# A nanobody against the strands and loops of a ThiS family protein

A phenylalanine lies among leucines on the strands of a ThiS family protein from Planctomycetaceae, forming a hydrophobic patch with a polar, partly acidic rim. This surface is the target for a nanobody that is edited in successive rounds. Every structure and outcome described here comes from prediction, and none has been measured.

Target sequence: MKIKVEYTAQVKKAAGTGAEEYDVSPGSTLQDLVKQVAESHSTALKPLLFPDSEALHPSILLFVSNEQVLWEEPLTLEPHQVVTILSPISGG

Starting nanobody: QVQLQESGGGSVQAGGSLKLSCAASGRTSDIFMMGWFRQAPGQDREFVATISKSGRPYYADSVKGRFTISRDNAKNTGYLQMNSLKPEDTAVYYCAAVVIVDDSPGSLEPYWGQGTQVTVSS

Predicted structure:
Amino acid sequence: MKIKVEYTAQVKKAAGTGAEEYDVSPGSTLQDLVKQVAESHSTALKPLLFPDSEALHPSILLFVSNEQVLWEEPLTLEPHQVVTILSPISGG
Amino acid sequence: QVQLQESGGGSVQAGGSLKLSCAASGRTSDIFMMGWFRQAPGQDREFVATISKSGRPYYADSVKGRFTISRDNAKNTGYLQMNSLKPEDTAVYYCAAVVIVDDSPGSLEPYWGQGTQVTVSS
Repeated sequence: MKIKVEYTAQVKKAAGTGAEEYDVSPGSTLQDLVKQVAESHSTALKPLLFPDSEALHPSILLFVSNEQVLWEEPLTLEPHQVVTILSPISGG
Repeated sequence: QVQLQESGGGSVQAGGSLKLSCAASGRTSDIFMMGWFRQAPGQDREFVATISKSGRPYYADSVKGRFTISRDNAKNTGYLQMNSLKPEDTAVYYCAAVVIVDDSPGSLEPYWGQGTQVTVSS
């Protein structure tokens, strides 16, 4: 299934684009997708999202179709959902 | 575009309460979400609470049940009621607003206040 990922602010700069589409297996979670995003951008975005390799940085906000989703609460993705990754870290 | 001004910080003893306010000005009709983050000394800034335009709140586990976020859309002001405060709640608290900039992808932008100090003594 195809999931659109949108990037904002510092995350957009690190990703090099405002949005991408990812093809994920049915039953994939938001958490699986965010890890896949980090691996696809391992130079700039991965360190921003997972600075210690194990946990999402606590300042990162995740949204699915304009509803916030907490990193700690697994969420199974559905076709054509839009995931937004927002980082407020960069010096505001 | 959007300016945020926090108020209500200060010092209290453990078990006490404080209410933070965040007044938004500028292009406030585009505010999608308001929220609060905090940063303790030597720590990274962390999520505390957010509230959507429709009024649905979200909380970090560490504050759930003790903090209440609300917003007054007519005044473009967000509030954080902090009850049962603990020394570990000591931090600079930052108001945040997420704004829809345009219809293009990646068009959500965060804005930050200057921060207000909250100190909880044991």

Residues are numbered sequentially along each chain, without an antibody numbering scheme. In the starting model, the binder's CDR1 covers target Phe63, its CDR2 meets target Glu67 and Gln68, and its CDR3 lies over target Thr84 and Leu86. The framework rests against the target loops bearing Pro58 and Pro88. Each round edits the working design, the best so far, and is compared with it.

## CDR2 and CDR3 on either side of the patch

Round 1 introduces T50Y/R56H/P105L. In CDR2, Thr50 hydrogen-bonds to target Gln68 and lies against it, while Arg56 grazes target Glu67; in CDR3, Pro105 rests on target Lys4 and Ala19. The variant comes out far behind in the prediction and cannot be placed reliably on the target. A tyrosine may be too large for the threonine's place, although the edits cannot be separated.

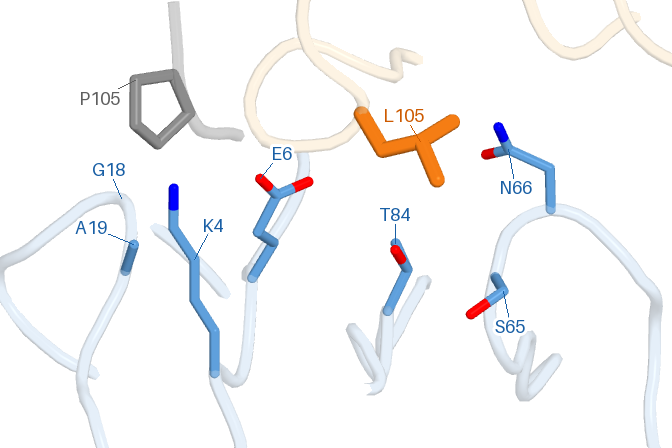
P105L laid onto the earlier pose near target Lys4, Glu6 and Ala19, with the old side chain gray, the new one orange and target residues blue. Only one of the repeated predictions is pictured each time, with dashes for its possible hydrogen bonds; the text goes by what most predictions agree on, which may be fewer bonds.

Round 2, R56S/G106S/L108I, again changes Arg56 beside target Glu67. In CDR3, Gly106 skims target Glu6, Tyr7, Lys12 and Gly18, and Leu108 leans on target Thr84. The result is inferior by the score, with an uncertain pose. Losing glycine's flexibility or adding a branch near the backbone at 108 could disturb the loop.

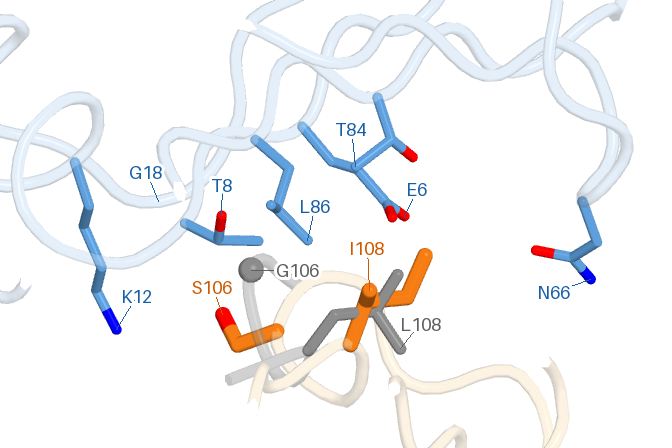
L108I and G106S with target Glu6, Lys12, Thr84 and Leu86.

In round 3, F32G/G106M/L108I alters the same CDR3 pair, near target Glu6 and Thr84, and removes the CDR1 ring that covers target Phe63 and Asn66. It comes out behind, and no dependable pose emerges. Uncovering the hydrophobic patch is a plausible cost, but the CDR3 edits may also contribute.

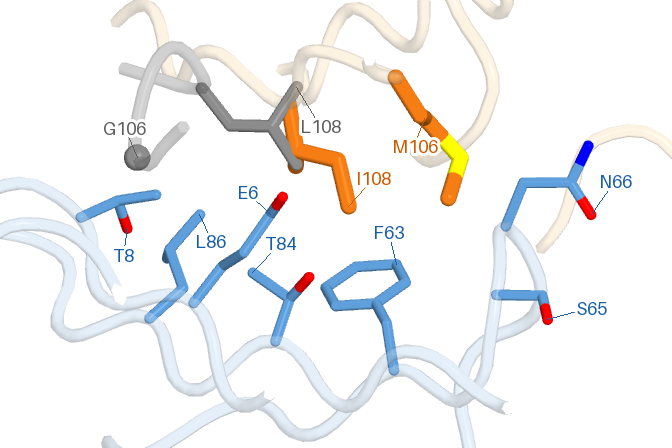
L108I and G106M with target Glu6, Phe63, Asn66 and Thr84.

Round 4 replaces neighbouring CDR2 tyrosines through Y58K/Y59D. Tyr58 hydrogen-bonds to target Glu67 and lies against Gln68, whereas Tyr59 only brushes target Leu70. The prediction is essentially unchanged, so the edits are set aside. Lys58 runs along target Gln68 and Leu70 and forms a salt bridge with Glu73, which may compensate for the lost hydrogen bond. Asp59 remains peripheral.

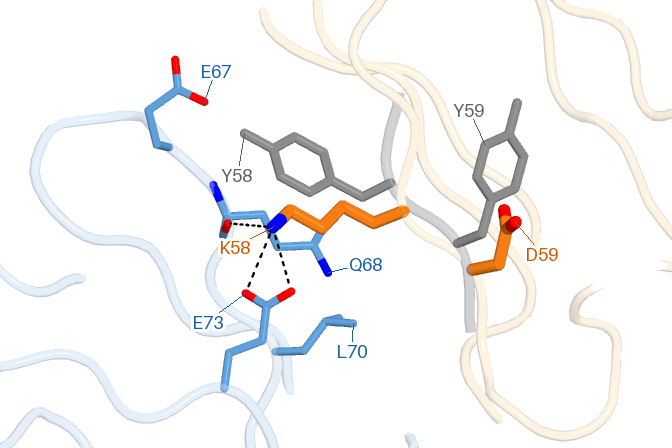
Y58K and Y59D with target Glu67, Gln68, Leu70 and Glu73.

Round 5, T50V/Y58A/P105L, replaces the hydrogen-bond partners of target Gln68 and Glu67, along with the proline on target Lys4 and Ala19. By the score it is far inferior, and its placement is unresolved. Valine resembles threonine in shape but lacks the hydroxyl, so lost polar contacts may matter. This round shares both P105L and a Thr50 replacement with round 1, leaving the cause ambiguous.

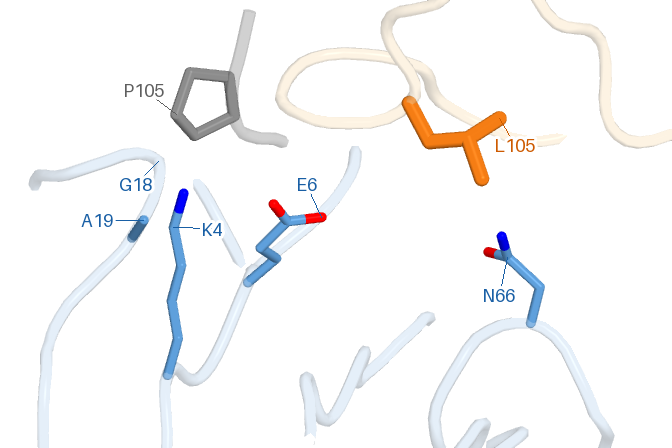
P105L laid onto the earlier pose, with target Lys4, Glu6, Gly18 and Ala19.

With R56S/Y58M, round 6 changes the arginine near target Glu67 and the tyrosine engaging Glu67 and Gln68. The variant comes out about level and is not retained. Ser56 has no lasting contact, while Met58 lies on target Gln68 and Leu70, suggesting that a long nonpolar chain can substitute for the ring. CDR3 gains a hydrogen bond from the Gly106 backbone to target Glu6 but loses contact with target Ala9 and Ala19.

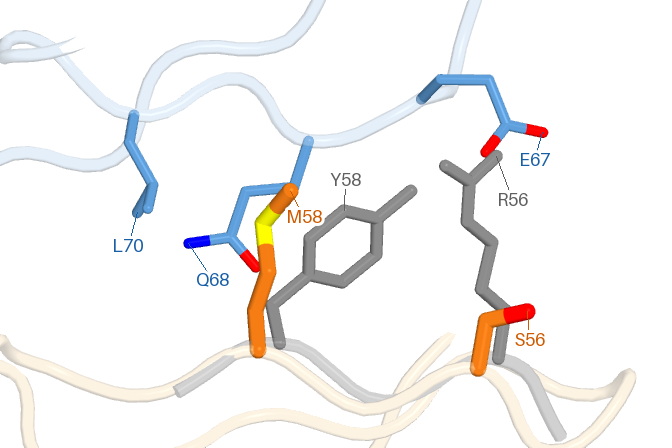
Y58M and R56S with target Glu67, Gln68 and Leu70.

## CDR3 over Glu6, Thr84 and Leu86 of the target

Round 7 applies Y58I/L108K/P110A. Tyr58 engages target Glu67 and Gln68, Leu108 touches target Thr84, and Pro110 sits on target Ala9 and Leu86. The score hardly moves, and the working design stays. Ile58 meets target Gln68 and Leu70, and Ala110 keeps only Leu86. Lys108 still lies along target Thr84 while adding a salt bridge to Glu6 and a hydrogen bond to Asn66. These gains may merely offset the lost contacts and the cost of taking a charge out of water.

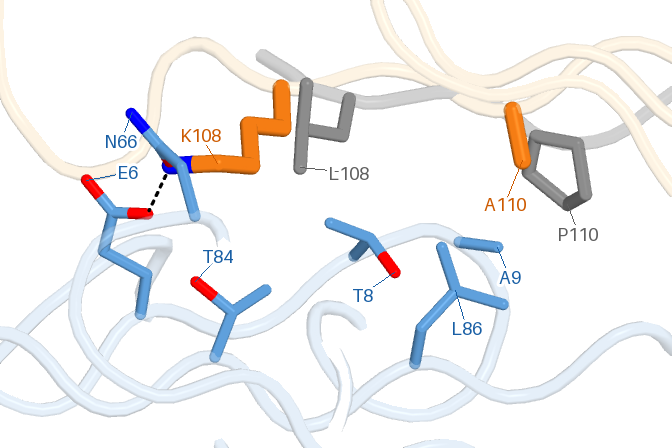
L108K and P110A with target Glu6, Ala9, Asn66, Thr84 and Leu86.

In round 8, Y59F/L108N edits the tyrosine at the edge of target Leu70 and the leucine on target Thr84. Neither design comes out clearly ahead, so the edits are dropped. Phe59 makes no persistent contact, Asn108 hydrogen-bonds to target Glu6, and the pose shifts. Binder Phe47 takes over target Ser59 from binder Phe37, binder Glu109 reaches target Thr8, and binder Asp44 leaves target His57. One set of contacts appears to be traded for a comparable one.

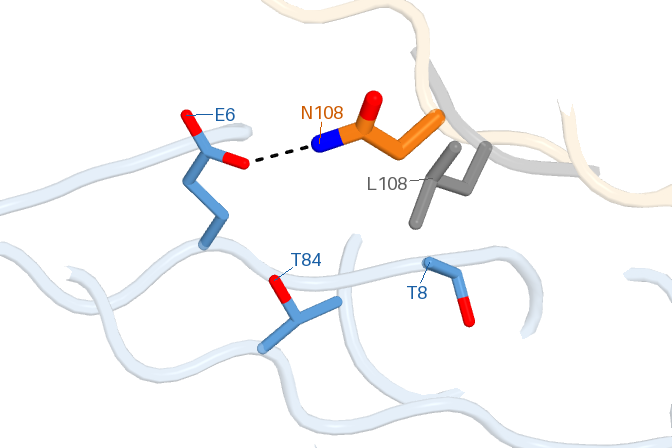
L108N with target Glu6, Thr8 and Thr84.

Round 9, R56N/G106K/L108T, returns to the arginine near target Glu67, the glycine near Glu6 and the leucine on Thr84. It falls behind in the prediction, without a trustworthy pose. Since variants with edits at 56 and 108 have held level elsewhere, suspicion falls on the loss of Gly106, although branching near the backbone at 108 also recurs in rounds 2, 3 and 9.

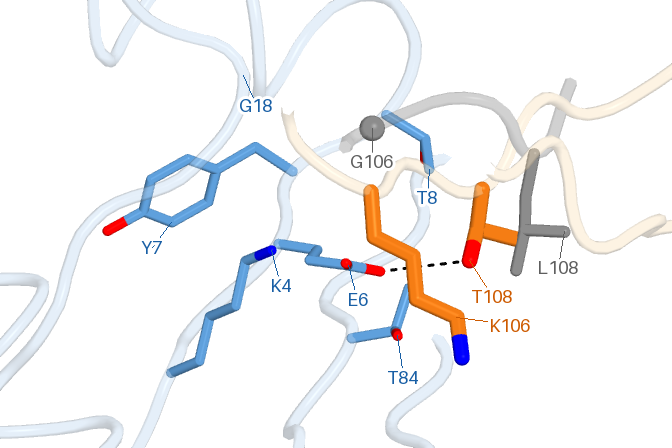
L108T and G106K with target Lys4, Glu6, Thr8 and Thr84.

Round 10 makes V98I/S107K in CDR3, where Val98 touches target Leu86 and Ser107 has no regular partner. The variant comes out ahead and becomes the working design. Ile98 spans target Phe63 and Leu86, and Lys107 makes a backbone hydrogen bond with target Glu6. Binder Met33 gains target Gln68 and binder Leu108 gains Phe63, while packing lapses between Thr50 and Gln68 and at target Ala9 and Ala19. Isoleucine's extra carbon plausibly fills the patch better, though neither edit is tested alone.

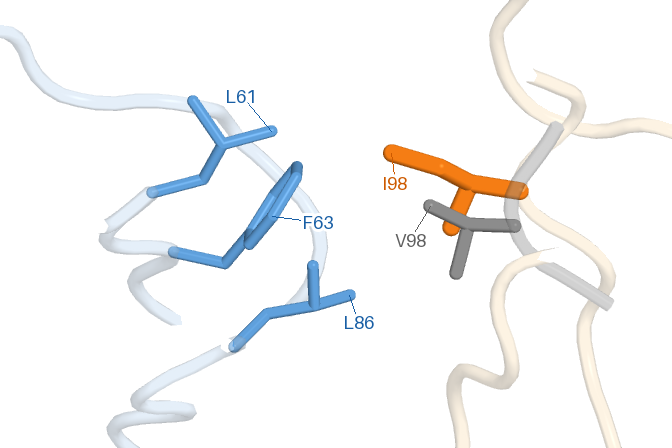
V98I with target Leu61, Phe63 and Leu86.

## The acidic rim

In the new working design, Arg56 forms a salt bridge with target Glu67. Round 11, R56K/K107D, changes it along with the lysine bonded to target Glu6. The two designs are about even by the score, and the edits are not kept. Lys56 preserves the salt bridge, Asp107 has no stable contact, and binder Pro110 leaves target Leu86. Tolerance of this charge reversal suggests that the gain in round 10 owes more to Ile98.

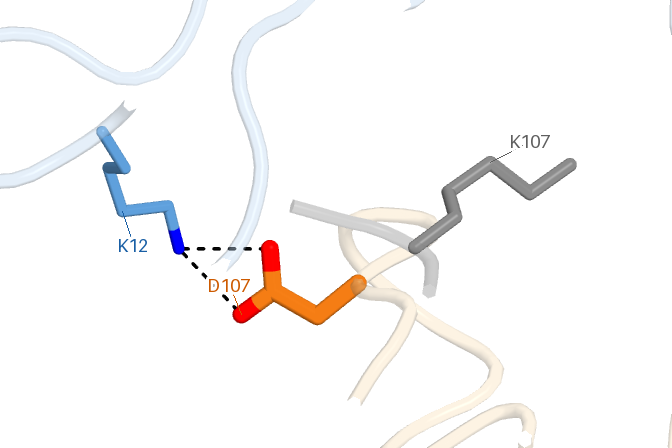
K107D near target Lys12, with the old binder laid onto the new pose.

Round 12, R56W/P105S, replaces the arginine paired with target Glu67 and a proline that now only grazes target Glu6. This variant is inferior by the score. Trp56 finds no lasting partner, and Ser105 stays marginal. Binder Lys107 loses its bond to target Glu6, and framework Trp112 loses its bond to the target Pro88 backbone while gaining contact with Ile89. The missing salt bridge or a looser CDR3 could be responsible.

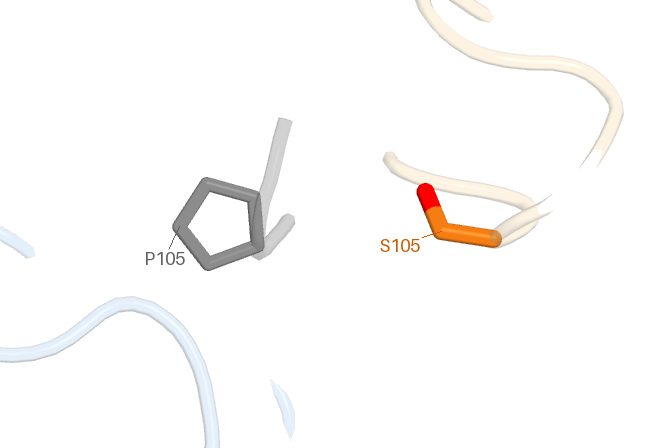
P105S with the old binder laid onto the new pose and no target residue near enough to draw.

## CDR1 and its neighbours around target Phe63 to Gln68

Round 13 combines F32L/Y58D/G106N. Phe32 covers target Phe63 and Asn66, Tyr58 engages target Glu67, Gln68 and Leu70, and Gly106 skims target Glu6. The prediction puts the variant behind. Leu32 keeps only Asn66, Asp58 keeps only Leu70, and Asn106 meets target Val82. Binder Arg56 also loses its salt bridge. An aspartate probably suits this acidic neighbourhood poorly, but the lost ring and glycine are alternative explanations.

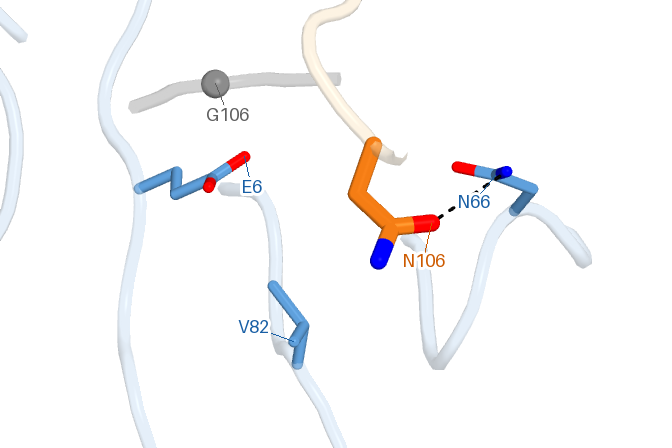
G106N with target Glu6, Asn66 and Val82, the old binder laid onto the new pose.

In round 14, F32W/S104T changes the ring on target Phe63 and Asn66, plus a CDR3 serine with no regular contact. Superior by the score, it becomes the working design. Trp32 lies against target Asn66 and hydrogen-bonds to its backbone, although its contact with Phe63 and the Arg56 salt bridge both disappear. Thr104 remains unengaged, so the likelier source of the gain is the indole NH, a donor that phenylalanine and leucine lack.

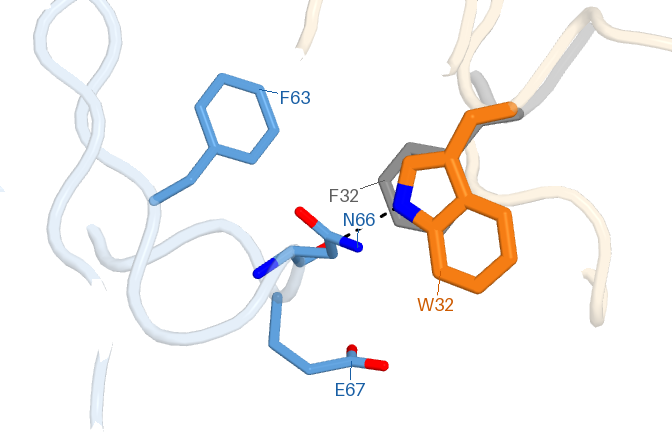
F32W with target Phe63, Asn66 and Glu67.

Round 15 introduces S54G/Y59L/P105L. Ser54 in CDR2 has no consistent partner, Tyr59 brushes target Leu70, and Pro105 now just reaches target Asn66. The variant comes out ahead, and all three edits carry forward. Gly54 and Leu59 add no contacts, whereas Leu105 settles on target Ser65 and Val82, plausibly extending the buried surface. Its presence in rounds 1 and 5 suggests that those losses arise from the accompanying edits, or that leucine suits only the present loop arrangement.

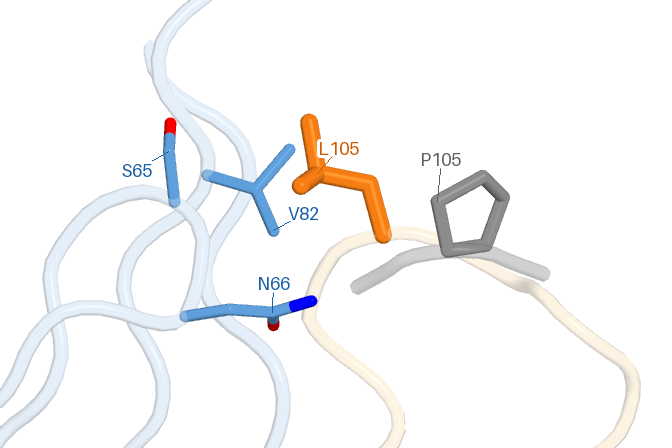
P105L with target Ser65, Asn66 and Val82.

Round 16, T50S/K107N, edits the threonine bonded to target Gln68 and a lysine now only fleetingly near target Glu6. It comes out behind. Ser50 keeps the hydrogen bond and Asn107 stays marginal, so the direct contacts do not explain the result. Elsewhere, binder Met33 leaves target Gln68 and the Gly106 backbone loses a bond to target Thr84, hinting at an indirect effect on loop positioning.

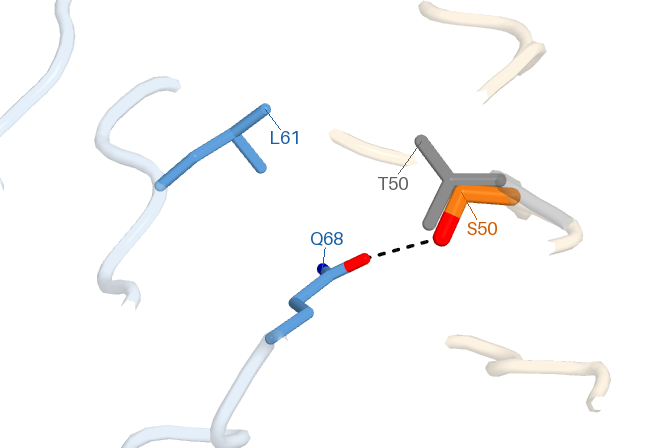
T50S with target Leu61 and Gln68.

Round 17 applies W32F/M33L/R56K. Trp32 bonds to the backbone of target Asn66, Met33 spans target Phe63 and Gln68, and Arg56 is now unpaired. The variant is far inferior by the score. Phe32 and Leu33 both touch Phe63 but give up Asn66 and Gln68, respectively. Lys56 grazes target Glu67, and binder Tyr58 regains its bond to that residue. Because R56K is tolerated in round 11, the CDR1 edits are the probable cause.

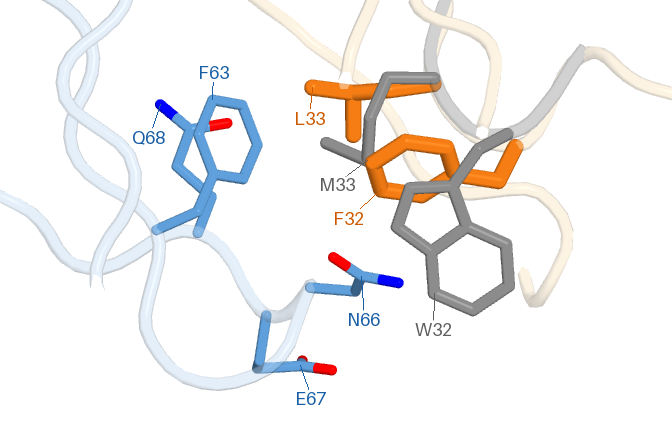
W32F and M33L with target Phe63, Asn66, Glu67 and Gln68.

## The interface as a whole

The best design is that of round 15, carrying F32W/S54G/Y59L/V98I/S104T/P105L/S107K. It comes out far ahead of the start in the prediction, although its modelled interface is only moderately confident.

Final nanobody: QVQLQESGGGSVQAGGSLKLSCAASGRTSDIWMMGWFRQAPGQDREFVATISKGGRPYLADSVKGRFTISRDNAKNTGYLQMNSLKPEDTAVYYCAAIVIVDDTLGKLEPYWGQGTQVTVSS

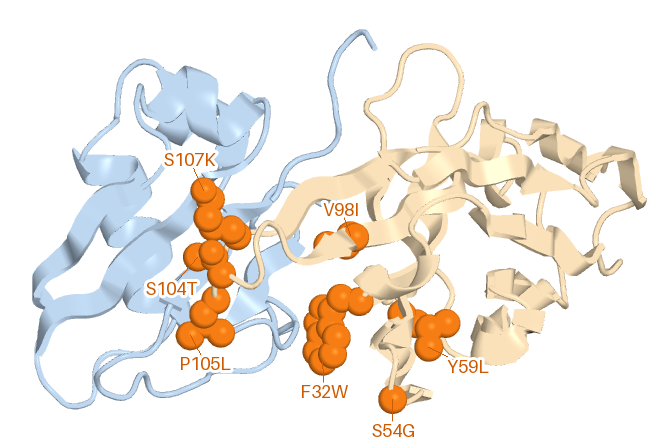
The final complex, with the target pale blue, the binder pale orange and side chains that differ from the start as orange spheres.

The predictions favor hydrophobic side chains across the target's strands: Met33 on target Phe63 and Gln68, Ile98 on target Phe63 and Leu86, Leu105 on target Ser65 and Val82, and Leu108 on target Phe63 and Thr84. Around these they favor well-placed hydrogen bonds, from Trp32 to the target Asn66 backbone, from Thr50 to target Gln68, and from the Gly106 backbone to target Asn66 and Thr84. The unedited framework, notably Phe37, Asp44, Phe47 and Trp112, holds the target loops around Pro58 and Pro88.

Binder positions 59 and 107 appear permissive, position 58 accepts tyrosine, lysine, methionine or isoleucine, and added salt bridges bring no evident advantage. The predictions disfavor variants that replace Thr50, Gly106 or Met33, shrink residue 32, put alanine or aspartate at 58, or put isoleucine or threonine at 108. Because every round combines edits, each of these preferences remains an inference.